# Nanobody replacements against a GYD domain protein

The target was a GYD domain-containing protein from Nitrososphaerota, possibly one domain of a longer chain.

Target sequence: MSSSHKLFGIFAIHSPESCPLNNAKSKEVFKEIHNKLQSNAVKYGVQEINGFYMSVLEHEWVILVKSNSAHDIEQLCIESGISSFNTVKIVPLTDYHDVLNRINQNQ

Starting nanobody, numbered sequentially along the chain: QVQLVESGGGLVRTGGSLRLSCAASGSISSDTLMKWYRQAPGLQREWIATIYNRDRIEYASSVEGRFTGSRENEETVYLYLNNLEPEDTAVYYCEVENITTFDSYWGQGTQVTVSS

Here is the predicted structure of the unmutated complex.
């Protein structure tokens, strides 16, 4: 049952000019993102938010989520305000050891 | 416990140049960014530049090519304002922000007035 959900990375990049640390409008959106993420995750069937990390120096965010659908994650990003000042990539992630096991089993 | 002092503002004619400086007193860590903002009358504060180190400086598009930031040392940064226009009239502020704790400190500001 739980194996049907996959780990996805949300990789978000913004300009220095649009960064919440530098831009007042982005800052107001940023203050609401956590609450909106939690409520919209339920709405779009996103199972879990496994991490939300930021590189201030590179103006990049990494959000880890479990979901069945990249489309649902895209809607999550739009309605939570993440996409209002970020360019977002949504990619499936595979654990290192799962890949290693596949490589070793091809013998 | 960081205090910032901006200086170098003044009255200058269109096309003129100024050098602003921001000096920090107190302990500054490597986790700290020094930034420039300005606020014209009746407008919101506008981000101008972030100075990371000697080799990496980011500028707002509105000033790129005319303004140049530099860092002399961990406690002192400059902002060179060139080809000034009346629209550059504002109070210019320095901010120091720690990227780990998000503690920030602001200077009092220095007035730049560009006359026609």
């Amino acid at each position: 049952m739980s194996s049907s959900h996959k780990l996805f990375g949300i990789f978000a990049i913004h300009s220095p000019e649009s960064c919440p640390l530098n831009n007042a409008k982005s800052k107001e959106v940023f203050k609401e993102i956590h609450n909106k993420l939690q409520s919209n995750a339920v709405k779009y069937g996103v199972q879990e938010i496994n991490g939300f990390y930021m590189s201030v120096l590179e103006h990049e965010w990494v959000i880890l989520v479990k979901s069945n659908s990249a489309h649902d994650i895209e809607q999550l990003c739009i309605e939570s305000g993440i996409s209002s000042f970020n360019t977002v990539k949504i990619v499936p992630l595979t654990d290192y050891h799962d890949v290693l096991n596949r490589i070793n089993q091809n013998q | 416990q960081v205090q910032l002092v901006e200086s170098g503002g003044g009255l200058v004619r269109t096309g003129g140049s100024l050098r602003l400086s921001c000096a920090a007193s107190g302990s500054i860590s490597s986790d700290t960014l020094m930034k420039w903002y300005r606020q014209a009358p009746g407008l919101q504060r506008e981000w101008i530049a972030t100075i990371y180190n000697r080799d990496r400086i980011e500028y707002a598009s509105s000033v790129e090519g005319r303004f140049t930031g530099s860092r002399e040392n961990e406690e002192t940064v400059y902002l060179y304002l060139n080809n000034l226009e009346p629209e550059d009239t504002a109070v210019y502020y320095c901010e120091v922000e720690n990227i780990t704790t998000f503690d920030s400190y602001w200077g009092q500001g220095t007035q730049v007035t560009v006359s026609s």

The site comprised target residues P16, E17, A24, V56, L57 and E58 in helices, H59 in a strand, and L21 and N22 in loops. All structures and binding effects here were computed, not measured, and may be mistaken. Every replacement was in the binder.

## Design 1

K35→R/Y52→L/E58→L altered three hydrogen-bonding residues. Binder K35 had bonded to target N22 and the L21 backbone. Binder Y52 and E58 had both bonded to target H59, while resting against target L57 and P16, respectively.

Computed binding went down from the start, and no reliable pose emerged. Neither leucine could hydrogen-bond through its side chain, perhaps leaving target H59 unpartnered.

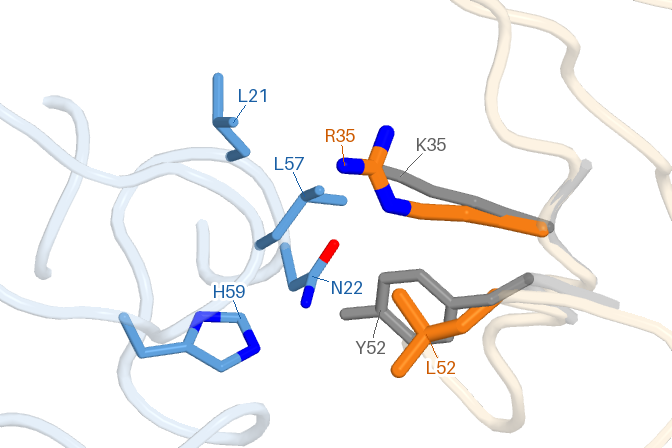
K35→R/Y52→L overlaid on the earlier pose near target L21, N22, L57 and H59, with old side chains gray, new ones orange and target residues blue. Throughout, dashed lines are the polar contacts of just the one model drawn; the discussion ignores those that don't recur across predictions.

## Design 2

In the starting binder, E58→N/E97→D/F102→Q changed a partner of target P16 and H59, a glutamate grazing target L21, and a ring lying against target L21 and V56.

The set was predicted to destabilize the complex, leaving its arrangement uncertain. Asparagine may have been too short for target H59, and glutamine too polar for the hydrophobic patch.

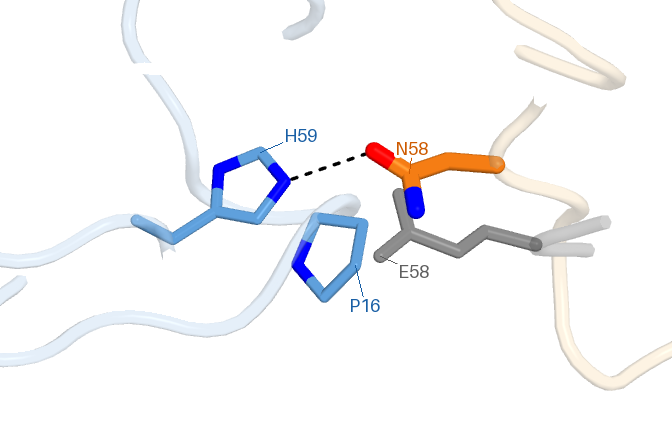
E58→N beside target P16 and H59.

## Design 3

K35→D/Y52→D/R56→L also came from the start. Binder K35 had held target L21 and N22, and binder Y52 target L57 and H59. Binder R56 had hydrogen-bonded to the target L57 backbone and formed a salt bridge with target E58.

Computed binding fell, without a dependable pose. Trading two positive charges for two negative ones probably suited this acid-bearing site poorly.

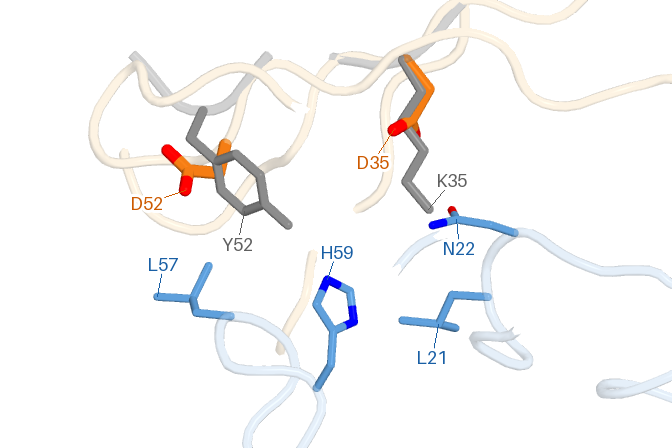
K35→D/Y52→D overlaid on the earlier pose near target L21, N22, L57 and H59.

## Design 4

S29→N/L33→E/Y52→I changed the start's CDR1 and CDR2. Binder S29 had no persistent contact, L33 had brushed target V56 and L57, and Y52 had engaged target L57 and H59.

Computed binding went up, making this the running best. Binder N29 stayed clear, E33 and I52 only grazed target L57, and binder E58 now also packed against target H59. The tyrosine's hydrogen bond thus appeared dispensable, though the contacts did not clearly explain the gain.

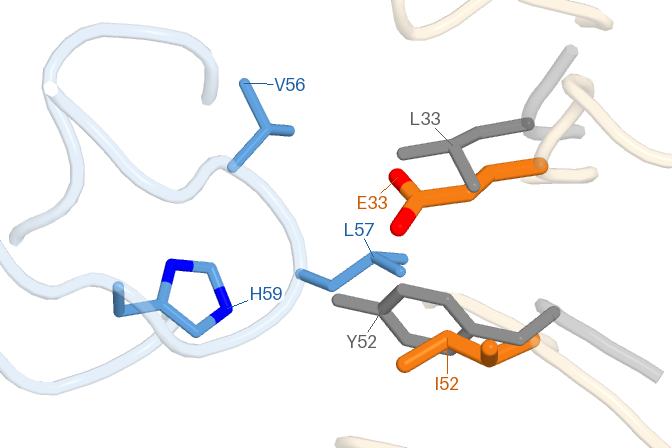
Y52→I/L33→E near target V56, L57 and H59.

## Design 5

T50→V/R56→L/F102→I was built on design 4. Binder T50 had skimmed target N22, R56 had bonded to target L57 and E58, and F102 had covered target L21 and V56.

Computed binding dropped sharply, and the pose was unresolved. Leucine could not maintain the salt bridge, one plausible cause among three changes.

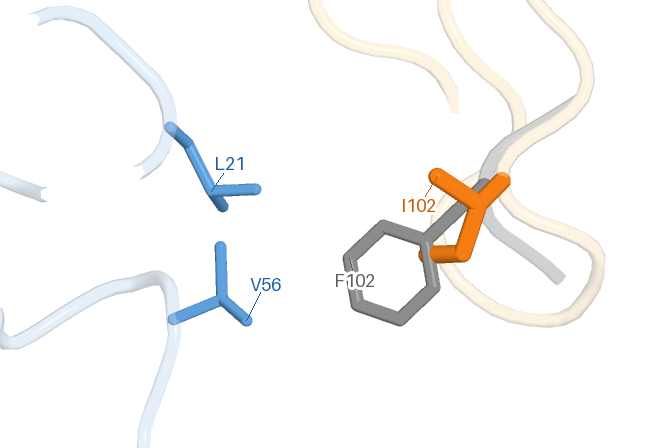
F102→I overlaid on the earlier pose beside target L21 and V56.

## Design 6

K35→S/R56→Y/F102→I replaced the binder's hydrogen-bond donor to target N22, its link to target L57 and E58, and its ring against target L21 and V56.

The prediction was a much less stable complex than design 4, with no trustworthy pose. Serine probably fell short of target N22, and tyrosine offered no positive charge.

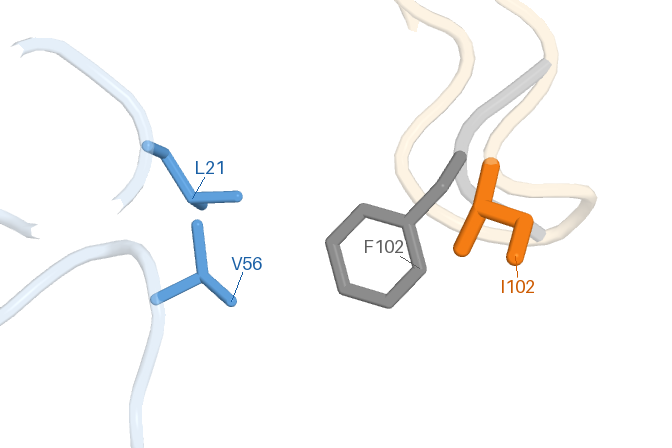
F102→I superimposed on the earlier pose at target L21 and V56.

## Design 7

R56→Q/I99→V/F102→L removed the arginine paired with target E58 and shrank two CDR3 side chains. Binder I99 had packed against target V56 and L57, and F102 against target L21 and V56.

Against design 4, computed binding went down steeply, and the nanobody could not be placed reliably. Glutamine could donate hydrogen bonds but lacked charge, which may have mattered alongside altered packing.

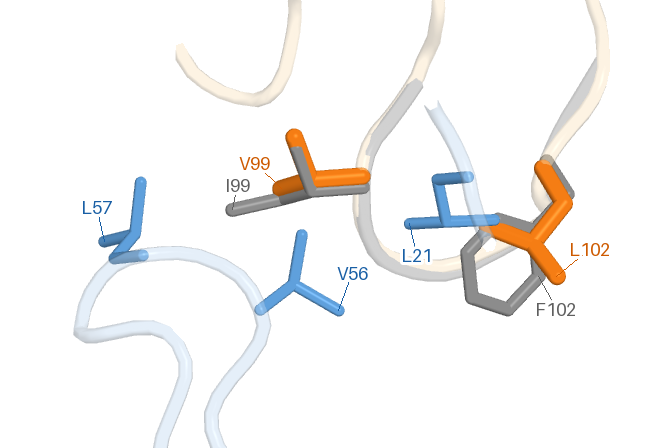
F102→L/I99→V overlaid on the earlier pose near target L21, V56 and L57.

## Design 8

R56→N/E58→I/F102→L spanned the site. Binder R56 had contacted target L57 and E58, binder E58 target P16 and H59, and binder F102 target L21 and V56.

These replacements were predicted to destabilize design 4's complex greatly. No convincing pose remained, possibly because both charged CDR2 anchors were gone.

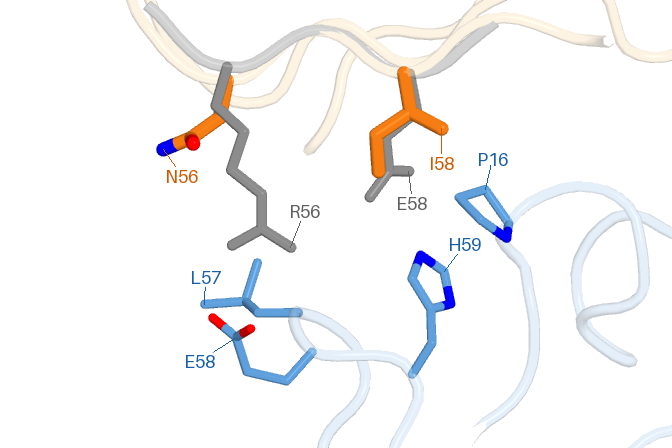
E58→I/R56→N overlaid on the earlier pose near target P16, L57, E58 and H59.

## Design 9

K35→G/E58→I/F102→I changed the binder residues that had hydrogen-bonded to target N22 and H59, plus the ring on target L21 and V56.

Computed binding fell far below the running best, with the pose in doubt. Keeping binder R56 was not enough, probably because glycine and isoleucine could supply neither side-chain bond.

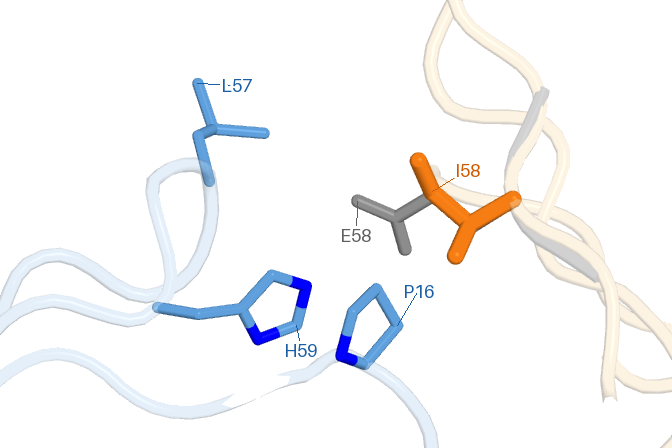
E58→I overlaid on the earlier pose near target P16, L57 and H59.

## Design 10

R56→H/E58→Y/I99→L exchanged the binder's partners for target E58, for target P16 and H59, and for target V56 and L57.

A large predicted destabilization relative to design 4 followed, and no pose was credible. The rigid rings may have missed the bonding geometry of the flexible originals, and histidine is usually uncharged.

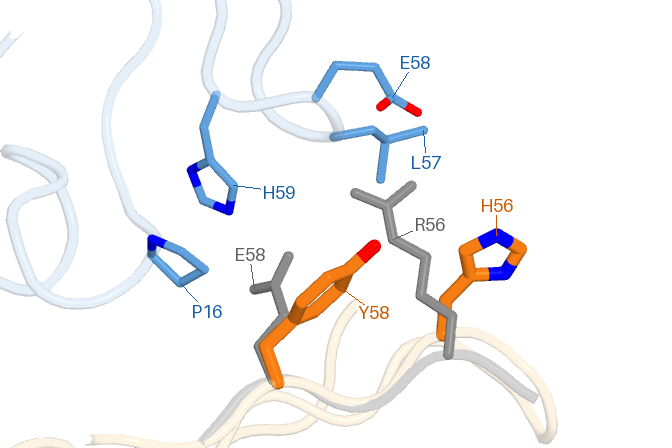
E58→Y/R56→H overlaid on the earlier pose near target P16, L57, E58 and H59.

## Design 11

In E33→L/R56→K/S104→D, binder E33 had grazed target L57, R56 had bonded to that residue's backbone and to target E58, and S104 had no lasting contact.

Computed binding was essentially unchanged, so design 4 stayed the running best. Binder K56 kept the salt bridge but lost the backbone bond, L33 packed against target L57, and D104 stayed clear. Positive charge may have sufficed at position 56, or the added packing offset a loss.

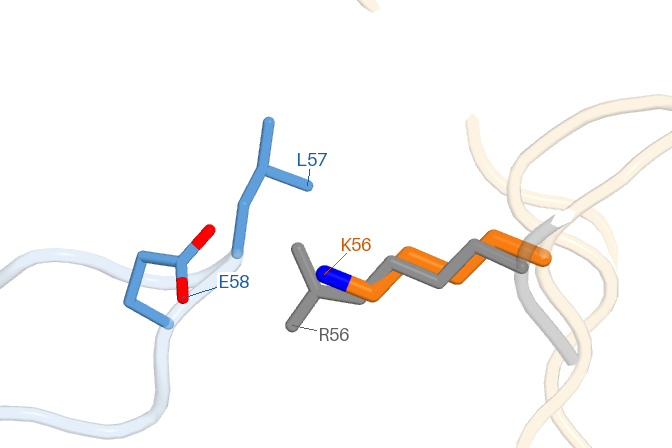
R56→K beside target L57 and E58.

## Design 12

R56→Y/I99→H/F102→L replaced the binder's salt-bridge partner for target E58 and both CDR3 residues covering target L21, V56 and L57.

Computed binding went down heavily from design 4, leaving no well-defined pose. Besides the lost charge, polar histidine was probably a poor match for the hydrophobic patch.

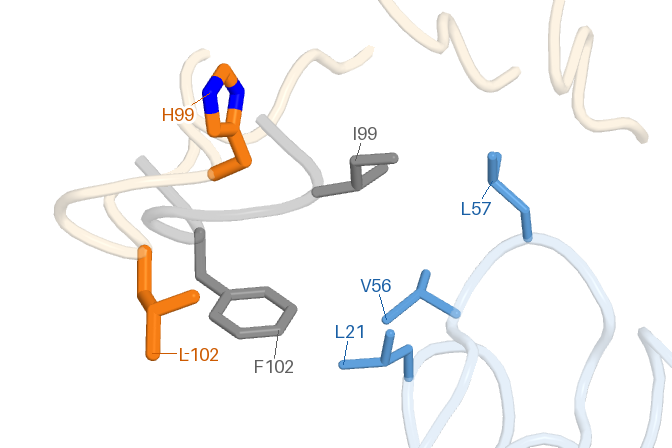
I99→H/F102→L overlaid on the earlier pose near target L21, V56 and L57.

## Design 13

E33→I/E97→L/I99→V was applied to design 4. Binder E33 had brushed target L57, E97 had no consistent contact, and I99 had rested on target V56 and L57.

The set was predicted to stabilize the complex and became the running best. Binder I33 lightly touched target V56 and L57, L97 lightly touched target L21 and V56, and V99 preserved isoleucine's contacts. Removing two acids beside a hydrophobic surface may have helped, though no replacement was tested alone.

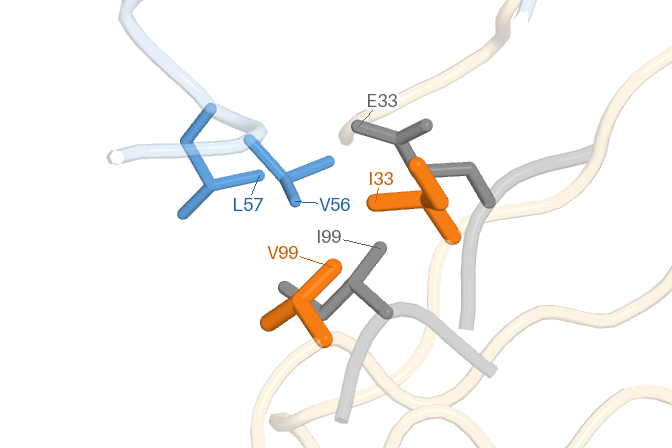
I99→V/E33→I beside target V56 and L57.

## Design 14

I33→V/K35→G/L97→F started from design 13. Binder I33 had skimmed target V56 and L57, K35 had bonded to target N22, and L97 had skimmed target L21 and V56.

Computed binding plunged. Binder G35 made no stable contact, V33 grazed only target L57, and F97 packed against target L21. Losing the lysine's hydrogen bond was a likely contributor.

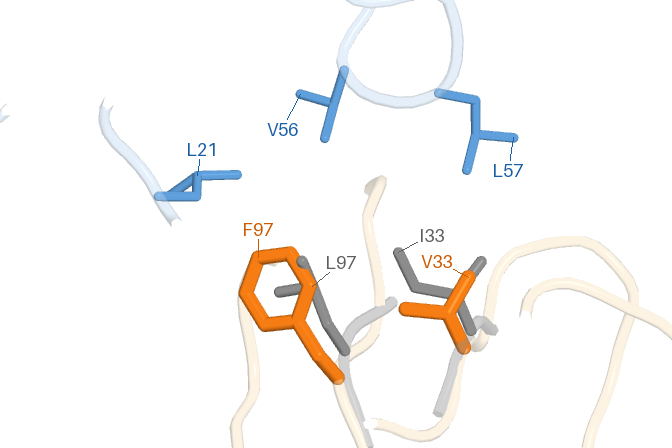
L97→F/I33→V near target L21, V56 and L57.

## Design 15

T50→W/R56→K/L97→F altered two light binder contacts, T50 with target N22 and L97 with target L21 and V56, plus the arginine bonded to target L57 and E58.

Computed binding declined from design 13. Yet binder W50 packed against target C19, L21, N22, V56 and H59, F97 against target L21, and I52 against target L57. Binder K35 bonded to the target L21 backbone, while K56 kept only the salt bridge. Extra contact did not explain the decline; the rings may have crowded the interface.

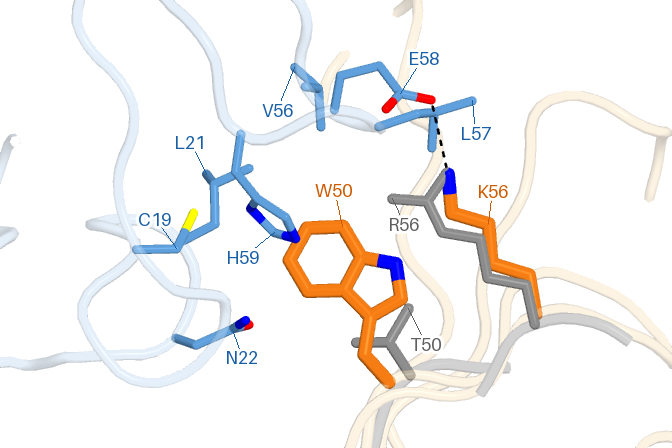
T50→W/R56→K among target C19, L21, N22, V56, L57, E58 and H59.

## Design 16

T32→H/M34→F/F102→M was also made on design 13. Binder T32 and M34 had no regular target contact, while F102 had lain against target L21 and V56.

Computed binding rose, and all three replacements were kept. Binder M102 covered the same pair, H32 and F34 stayed off the target, and K35 regained its bond to the target L21 backbone. Flexible methionine may have fitted better, or the CDR1 changes may have repositioned the lysine.

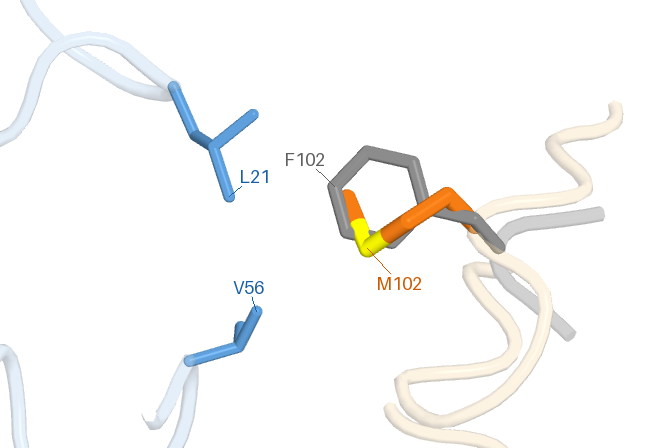
F102→M beside target L21 and V56.

## What the predictions favor

Design 16, carrying forward designs 4 and 13, was the overall best. Its computed binding was far above the start's, with moderate confidence in the interface.

Final sequence: QVQLVESGGGLVRTGGSLRLSCAASGSINSDHIFKWYRQAPGLQREWIATIINRDRIEYASSVEGRFTGSRENEETVYLYLNNLEPEDTAVYYCEVLNVTTMDSYWGQGTQVTVSS

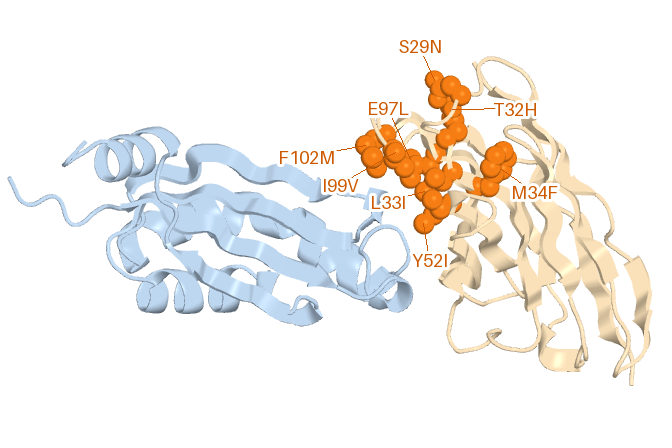
The final complex, with the target pale blue, the binder pale orange and side chains differing from the start as orange spheres.

The predictions favored keeping three polar binder anchors: K35 for target L21 and N22, a positive residue at 56 (arginine in the best design) for target E58, and binder E58 for target P16 and H59. Three framework residues were never varied: Y37 bonded to the target L21 backbone, S61 bonded to target E17, and W47 packed against target P16, E17 and N22.

For target L21, V56 and L57, they favored medium-sized hydrophobic side chains: binder I33, I52, L97, V99 and M102. They disfavored sets that replaced binder K35 or E58, removed the charge at 56, put rings at 50 or 97, or placed polar residues at 99 or 102. Isoleucine and leucine at 102 also appeared only in unfavorable sets. Because replacements always came in threes, each preference remained an inference.